# Minibinder designs against SecB

The target is the protein-export protein SecB from Gammaproteobacteria.

Target sequence: MAEQNKADTESATAQAAAKAATQADATQQFKIQRVYLKDVSYESPKSPSVFLGKANWQPNLSLQLNTESFKYPDDIFEVVLTVSATVKLEEEIAYLVEIKQAGLFLVKGLEPGRLGQMLGSFCPNLLFPFAREEIATLVQKGGFPQLLLDPVNFDALYAQHVEAAKQNAPAPETPQ

Starting binder sequence: EEEEEAEVEVYVTSSEEEEEVEEDGGRRTRRRTSTFEYQLPGLPLSPNRTWRVSFGELTPERDEDGKVYLRARARVVQ

A model of the two together, with the target as the first chain:
Amino acid sequence: MAEQNKADTESATAQAAAKAATQADATQQFKIQRVYLKDVSYESPKSPSVFLGKANWQPNLSLQLNTESFKYPDDIFEVVLTVSATVKLEEEIAYLVEIKQAGLFLVKGLEPGRLGQMLGSFCPNLLFPFAREEIATLVQKGGFPQLLLDPVNFDALYAQHVEAAKQNAPAPETPQ
Amino acid sequence: EEEEEAEVEVYVTSSEEEEEVEEDGGRRTRRRTSTFEYQLPGLPLSPNRTWRVSFGELTPERDEDGKVYLRARARVVQ
């Protein structure tokens, strides 16, 4: 009992402290106000002939992840995660699917670097499972093998985007 | 086979777009795009199969022009 109670207490205390720091601190706030499907598109321009053809095609999958953030008054941000998949057979599109999954977030009191990571990594990561489910469902309803996307390491993607922007940028403008 | 490996190249396009006022008063602050290209095994198209695509561990590399991109390994499961 004491061992289990100590472990439970430590876990609950850590969770409570993190939650309190996020929600009770009026100078630092994060709230999910709404999660919504902003856009859905699916096309299979070669159906049904694509199903009547021969095996031995080598499909090519092009998968694109796009994140956008928009600032609104009163520390409100919209984050839009766009997940796009195009599958081609011999340069012809078998299907293309695109999901725009969005969330509206209240984010107060974070320093710019931490705000950037919140909007560029944490929020997209929160939205991704919704988009993944929509992609999988639509592709399967299209009569194709289900396209099931594994979790994305958005922290790694965000870090690499920041690093690549620094290394790929044109000659820096020197602040005077 | 339960798993088949496909080579994946990830192209990181990082752009910081100019701040724009959207129709509802919002302003875009950042846009980031990642593209993953997969050559999948030649299989009959069947709704009874699943292409489970993983993004793998992302490793930064440079091309011949010095541009940084990410390389990843994907798995496709049937």
């Amino acid at each position: 009992m004491a061992e289990q109670n100590k472990a439970d207490t430590e876990s609950a205390t850590a969770q409570a402290a993190a939650k309190a720091a996020t929600q009770a601190d009026a100078t630092q706030q994060f709230k999910i106000q709404r999660v919504y499907l902003k856009d859905v598109s699916y096309e299979s321009p070669k159906s049904p002939s694509v199903f009547l053809g021969k095996a031995n095609w080598q499909p090519n999958l092009s998968l694109q992840l796009n994140t956008e953030s928009f600032k609104y008054p009163d520390d409100i941000f919209e984050v839009v995660l766009t997940v796009s998949a195009t599958v081609k057979l011999e340069e012809e599109i078998a299907y293309l699917v695109e999901i725009k999954q969005a969330g509206l977030f209240l984010v107060k009191g974070l320093e710019p670097g931490r705000l950037g990571q919140m909007l560029g990594s944490f929020c997209p990561n929160l939205l991704f499972p919704f988009a993944r489910e929509e992609i999988a469902t639509l592709v399967q309803k299209g009569g194709f093998p289900q396209l099931l996307l594994d979790p994305v390491n958005f922290d790694a993607l965000y870090a690499q985007h920041v690093e690549a922007a620094k290394q790929n940028a044109p000659a820096p403008e020197t602040p005077q | 086979e339960e798993e088949e490996e496909a080579e994946v190249e990830v192209y990181v396009t990082s752009s910081e777009e100019e701040e724009e006022v959207e129709e509802d008063g919002g302003r875009r602050t950042r846009r980031r795009t990642s593209t993953f290209e997969y050559q999948l095994p030649g299989l009959p198209l069947s709704p009874n199969r699943t292409w489970r695509v993983s993004f793998g561990e992302l490793t930064p590399e440079r091309d011949e022009d010095g541009k940084v991109y990410l390389r990843a390994r994907a798995r496709v499961v049937q």

All structures and outcomes here come from computed predictions of the interface, and no affinity was measured.

## 1. Positions 28, 33, 37 and 41

The binder changes R to T at position 28, T to A at 33, E to M at 37 and P to V at 41 ranked worse than the starting baseline. No reliable pose emerged. Binder R28 had formed a salt bridge with target E68, while binder T33 and E37 had hydrogen-bonded to target N66 and S62. Losing these polar side chains may have contributed.

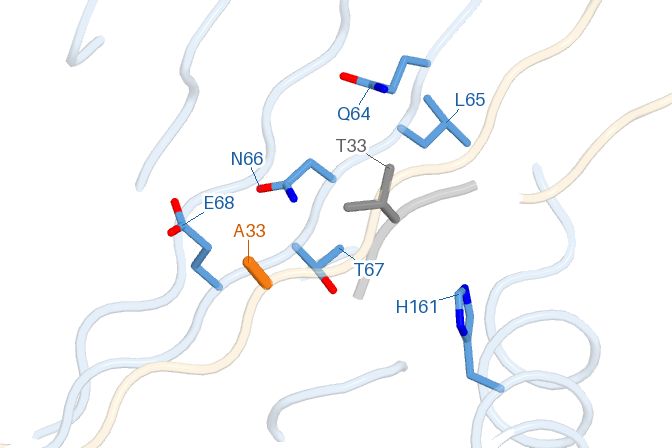
T to A at binder position 33, laid onto the earlier pose near target Q64, N66 and E68, with the old side chain gray, the new one orange and target residues blue. The close-ups each come from a single predicted structure, whose polar contacts are dashed; the text follows the consensus of the predictions, so the two can differ.

## 2. Position 38

Changing Y to M at position 38 gave a predicted gain and became the baseline. In the binder's second strand, M38 kept the backbone pairing and packing with target L61 but lost contact with target L63. Elsewhere, binder S14 gained a hydrogen bond to target H161. Flexible methionine may fit this nonpolar surface more easily than a rigid ring.

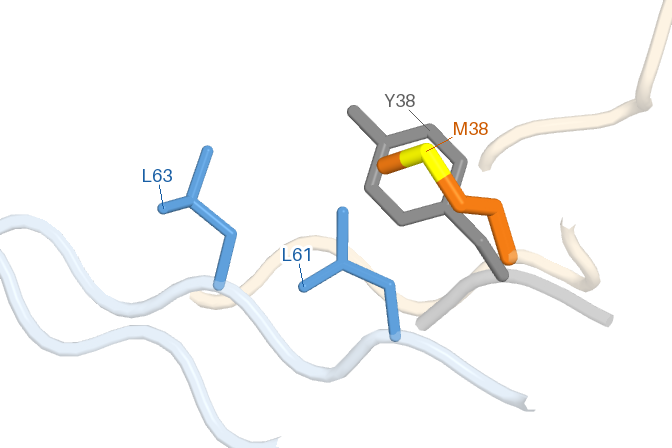
Y to M at binder position 38, beside target L61 and L63.

## 3. Position 43

The loop change L to D at position 43 was predicted to be harmless but no improvement, so the baseline stayed. Aspartate lost leucine's backbone bond to target W57 and its packing on target P145. Binder P44 picked up target P59 and L89, which may have compensated.

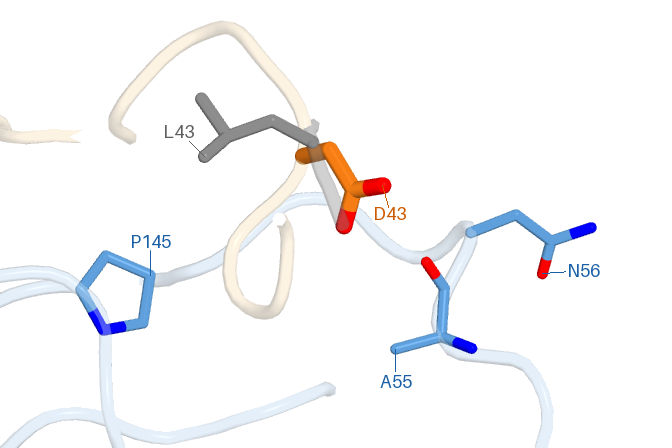
L to D at binder position 43, near target A55, N56 and P145.

## 4. Positions 27, 30, 32 and 69

Changing R to M at position 27, R to H at 30, R to Q at 32 and Y to V at 69 left the ranking about level and was not retained. All three former arginine positions kept their backbone pairing, which needs no particular side chain. Binder H30 added packing on target T67, Y158 and H161, and binder Q32 traded target Y158 for L157. Three hydrogen bonds to target H161 disappeared, possibly offsetting the gains.

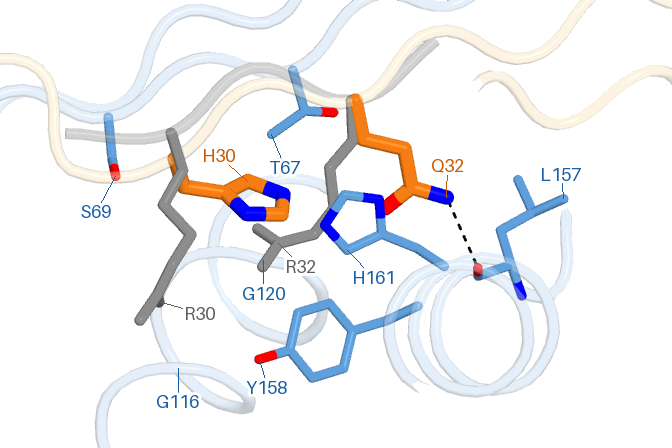
R to H at binder position 30 and R to Q at 32, near target T67, S69, Y158 and H161.

## 5. Positions 12, 29, 40 and 45

V to I at position 12, T to R at 29, L to I at 40 and L to Y at 45 together produced a predicted loss. The pose shifted. Binder R29 reached target F70 and Y72 but lost threonine's hydrogen bonds to target S69. Binder I12 left target Q160 and H161, binder I40 left target P59, and binder Y45 exchanged target V50 for P145. No single cause was isolated.

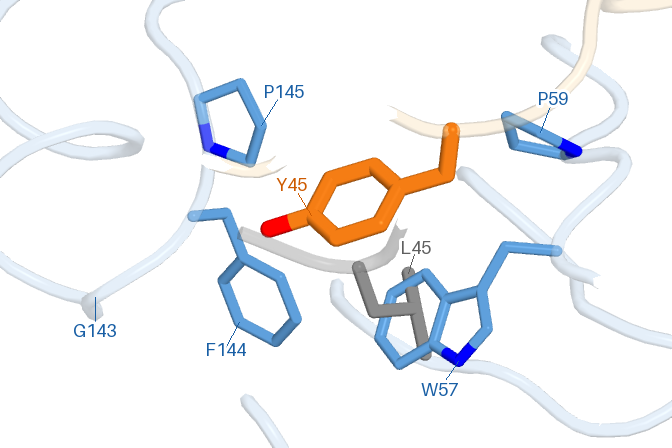
L to Y at binder position 45, with the old binder laid onto the new pose near target W57 and P145.

## 6. Positions 16, 32, 40 and 41

The design with E to R at position 16, R to K at 32, L to D at 40 and P to K at 41 ranked far worse. It could not be placed with confidence. Binder L40 had packed on target P59 and L61, so a charge on this nonpolar patch is a plausible cause. Binder R32 had rested on target Y158 and H161, while the other two positions had made little or no contact.

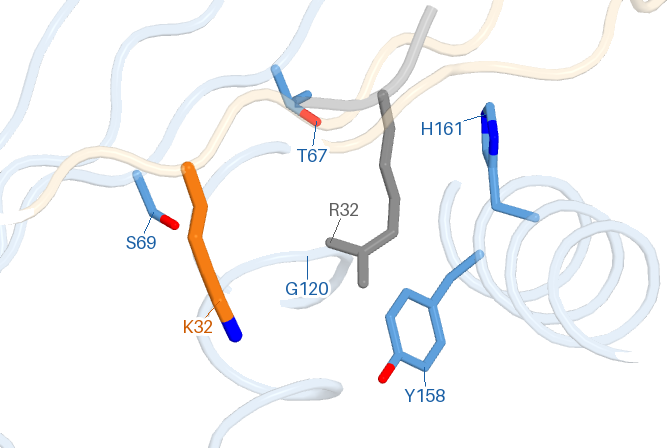
R to K at binder position 32, laid onto the earlier pose near target T67, Y158 and H161.

## 7. Position 14

S to Y at position 14 was computed to be unfavorable. Serine, in the binder's first strand, had hydrogen-bonded to target H161, whereas tyrosine found no stable partner. Binder V12 and T13 also lost their contacts with that target helix, suggesting that the bulky ring disturbed the local fit.

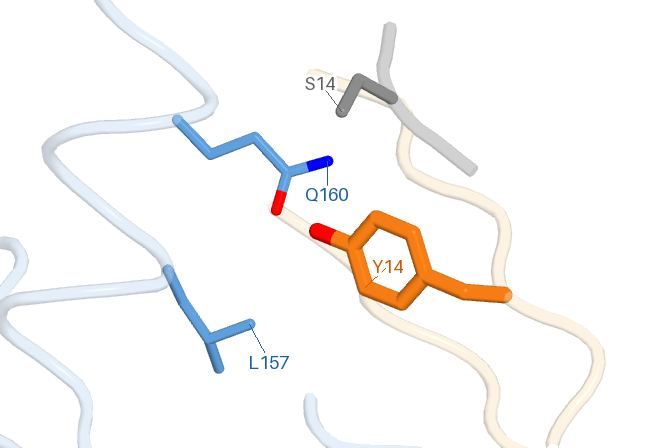
S to Y at binder position 14, with the old binder laid onto the new pose near target L157 and Q160.

## 8. Positions 35, 44, 47 and 51

A large predicted loss followed T to F at position 35, P to V at 44, P to Y at 47 and W to Y at 51. Binder W51 had packed on target W57, P59 and P145. Tyrosine kept the backbone pairing and hydrogen-bonded to target Y95, but left target W57 and P59. The other three residues gained contacts in a shifted pose, so added contact alone was insufficient. The smaller ring at 51 may have filled its site less well.

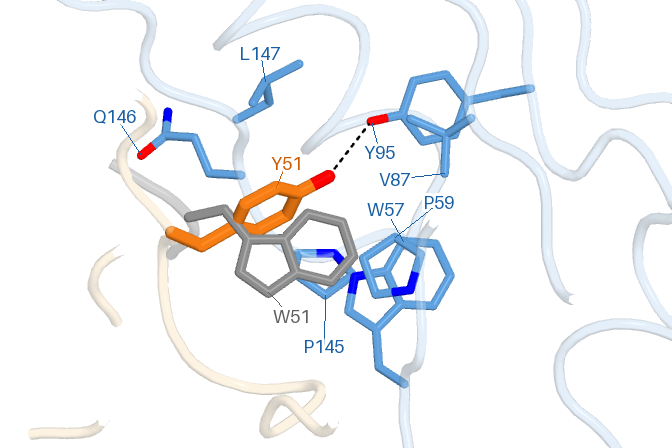
W to Y at binder position 51, among target W57, P59, Y95 and P145.

## 9. Positions 14, 43 and 53

S to T at position 14, L to Y at 43 and V to K at 53 were jointly predicted to be very harmful. The pose became uncertain. Binder V53, in the third strand, had paired with target L148 and D150 and packed on target L149. Lysine probably suited this hydrophobic site poorly, though the other changes put contacts with target H161 and P145 at risk too.

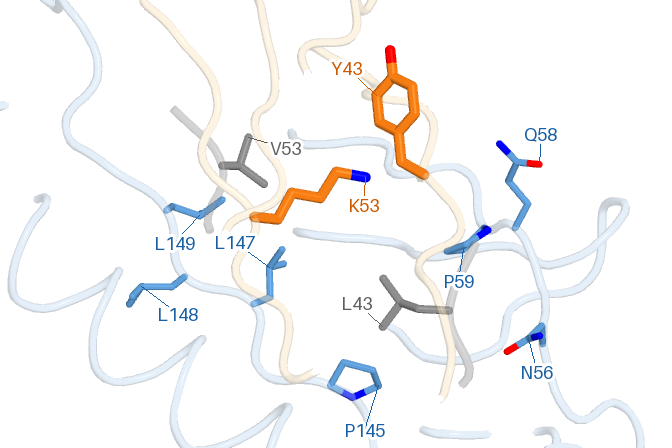
L to Y at binder position 43 and V to K at 53, laid onto the earlier pose near target P145 and L149.

## 10. Positions 13, 37 and 47

With T to V at position 13, E to P at 37 and P to L at 47, the design ranked far worse. No dependable pose was found. Binder T13 and P47 had contacted target H161 and G143. Proline at 37 was a likely culprit, since it removed the side chain bonded to target S62 and tends to distort strands.

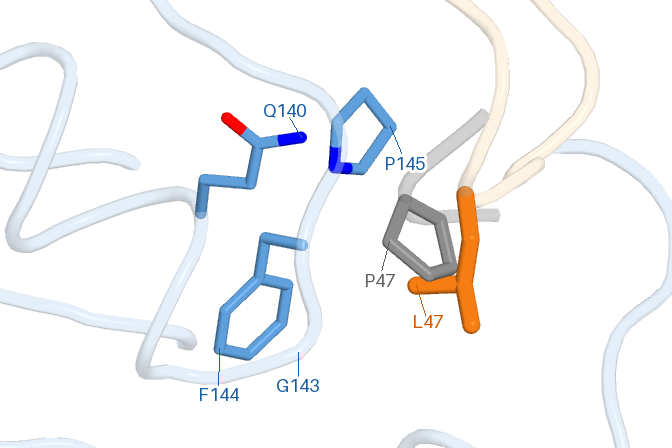
P to L at binder position 47, near target G143, F144 and P145.

## 11. Positions 36, 39, 45 and 46

F to Y at position 36, Q to T at 39, L to Y at 45 and S to D at 46 were computed to be unfavorable together. The binder's second strand slid by two residues, so position 36 paired with target L65 instead of L63. Binder Y45 gained target P59 and P145, but binder T39 and D46 only grazed the target, and binder D24 lost target Y72. These exchanges did not clearly explain the result.

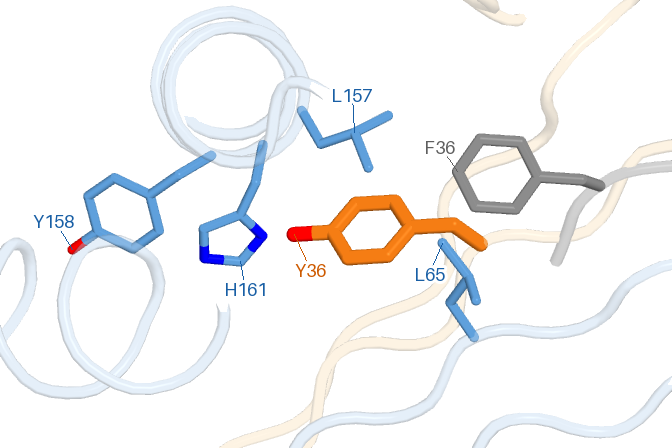
F to Y at binder position 36, with the old binder laid onto the new pose near target L65 and L157.

## 12. Positions 16, 40 and 58

Changing E to F at position 16, L to N at 40 and L to P at 58 brought a large predicted loss. The binder had no well-defined placement. Binder E16 had lacked stable contacts, and binder L58 had packed on target A156 and L157. As in design 6, a polar residue at 40 may have been a poor match for target P59 and L61.

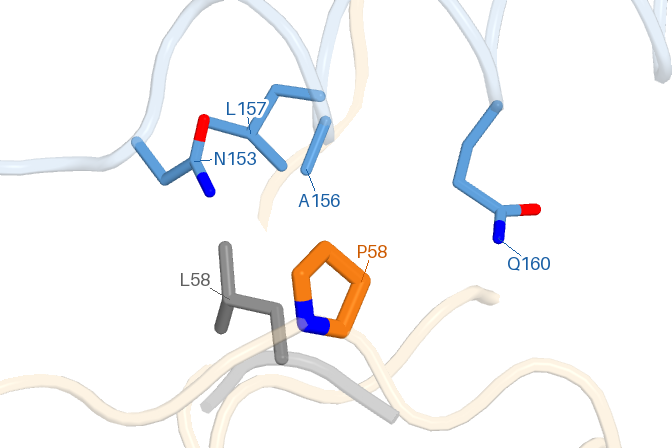
L to P at binder position 58, near target A156, L157 and Q160.

## 13. Positions 36, 39 and 58

The combination of F to Y at position 36, Q to T at 39 and L to P at 58 ranked far better and became the baseline. The strand slid as in design 11. Binder Y36 packed on target L65, L157 and now H161, while binder T39 traded packing on target Q58 for a hydrogen bond to target S62. Binder P58 kept leucine's contacts and added target Q160, perhaps steadying its loop against the helix. All three changes had appeared in lower-ranked designs, so their effect seemed to depend on accompanying changes.

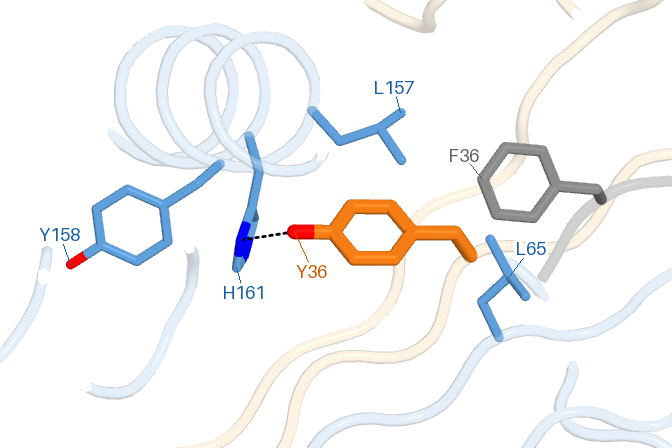
F to Y at binder position 36, with the old binder laid onto the new pose near target L65, L157 and H161.

## 14. Positions 11, 27, 36 and 57

Y to L at position 11, R to F at 27, Y to Q at 36 and E to G at 57 ranked far below the new baseline. No convincing pose remained. Glutamine at 36 removed the ring that had packed on target L65, L157 and H161, a plausible cause. Of the others, only binder E57 had made a firm contact, with target A156.

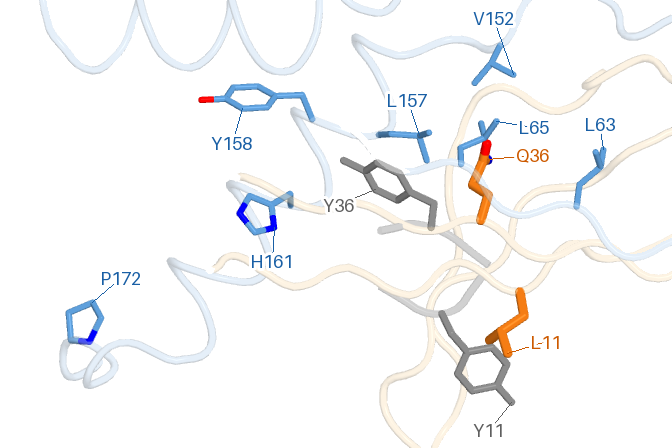
Y to Q at binder position 36 and Y to L at 11, with target L65, L157 and H161.

## 15. Position 53

V to I at position 53 was predicted to be very harmful. Isoleucine kept valine's backbone pairing and its packing on target L61 and L147, and added target L149, while binder T39 lost its bond to target S62. The contacts did not account for so large a loss, although the extra carbon may have crowded a tight site.

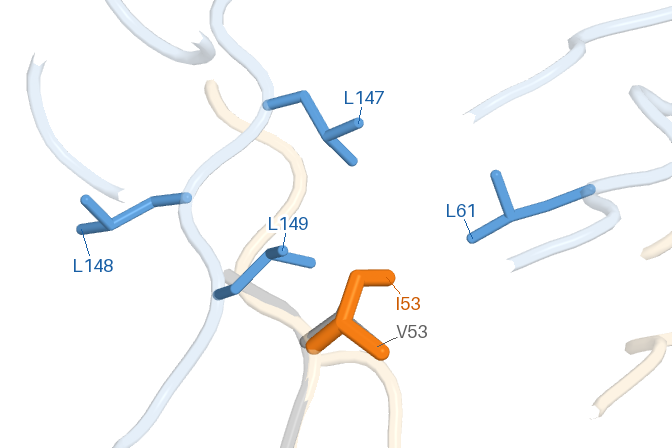
V to I at binder position 53, among target L61, L147 and L149.

## 16. Positions 12, 50 and 57

V to I at position 12, T to H at 50 and E to I at 57 were computed to be strongly unfavorable. Position 12 still lacked stable contacts, binder H50 kept target Q146 and L148, and binder I57 left target A156. The pose shifted, breaking the bonds from binder R32 and E37 to target S69 and Q64. The loss may have reflected this disturbed strand pairing.

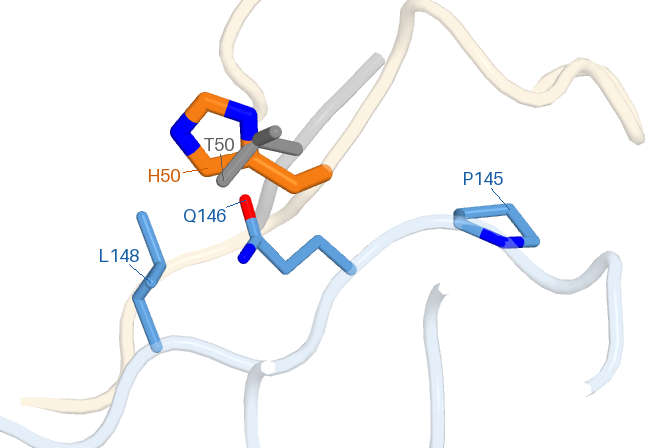
T to H at binder position 50, beside target Q146 and L148.

## 17. Positions 12, 29, 30 and 45

The design carrying V to I at position 12, T to R at 29, R to D at 30 and L to D at 45 ranked far worse. Binder R30 had formed a salt bridge with target E68, which aspartate would tend to repel. Binder D45 lost target W57 and P59, binder R29 lost its backbone pairing with target K71, and binder I12 made no lasting contact. Either aspartate could have been costly.

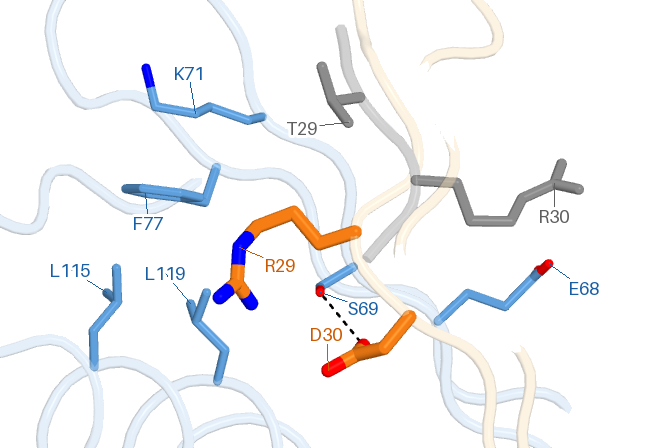
T to R at binder position 29 and R to D at 30, with the old binder laid onto the new pose near target E68, S69 and K71.

## 18. Positions 29, 34, 42 and 50

T to R at position 29, S to I at 34, G to N at 42 and T to P at 50 yielded a predicted gain and became the baseline. Binder I34 kept its pairing with target T67 and added packing on target Y158 and H161, whose rings plausibly suit a nonpolar side chain. Binder R29 exchanged pairing with target K71 for a hydrogen bond and packing with target Y72. Binder N42 packed on target Q58, and binder P50 kept target Q146 but lost L148. No change could be credited alone.

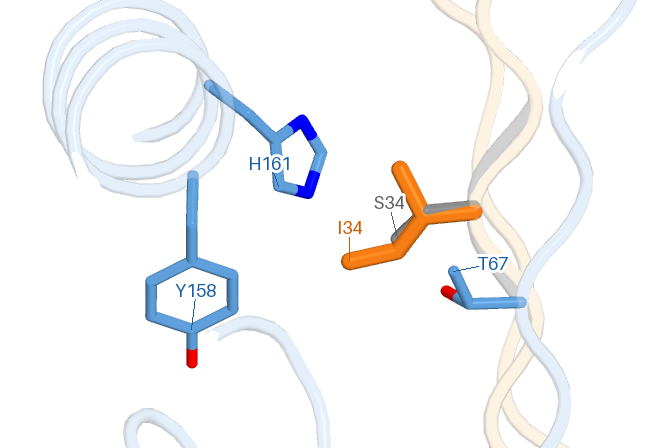
S to I at binder position 34, beside target T67, Y158 and H161.

## What the predictions favor

Design 18 was the best overall and ranked far above the start, with a confidently predicted interface. It carried the changes from designs 2, 13 and 18.

Final binder sequence: EEEEEAEVEVYVTSSEEEEEVEEDGGRRRRRRTITYEMTLPNLPLSPNRPWRVSFGEPTPERDEDGKVYLRARARVVQ

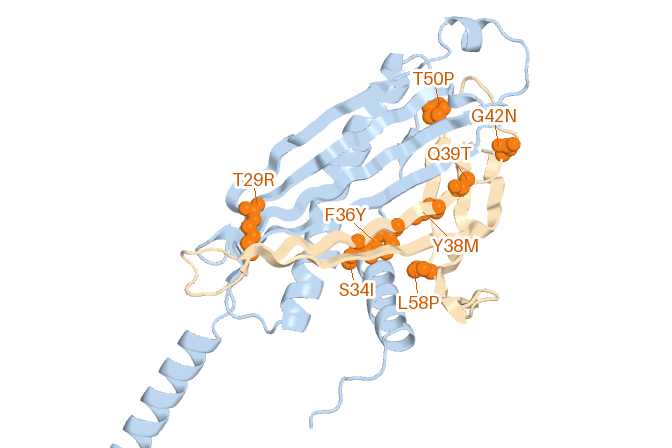
The final complex, with the target pale blue, the binder pale orange and side chains that differ from the start as orange spheres.

The predictions favor a binder that pairs backbones along two target strands: binder residues 30 to 40 with target L61 to K71, and binder W51 and V53 with target Q146 to D150.

Nonpolar side chains fill the surfaces alongside. The favored binder has an aromatic ring at 36 against target L65 and L157, isoleucine at 34 against Y158 and H161, methionine at 38 against L63, tryptophan at 51 against P59 and P145, and valine at 53 against L61. Proline at 58 rests on the target helix at A156, L157 and Q160. Polar partners complete the interface, with binder R31 and R52 opposite target E68 and D150, and binder T35, E37 and T39 bonded to target N66, Q64 and S62.

The clearest changes to avoid, each tried alone, are isoleucine at binder position 53 and tyrosine at 14. Combined changes also argue, less directly, against polar or charged residues at 40 and 53, losing the ring at 36, a smaller ring at 51, proline at 37, and an acidic side chain facing target E68.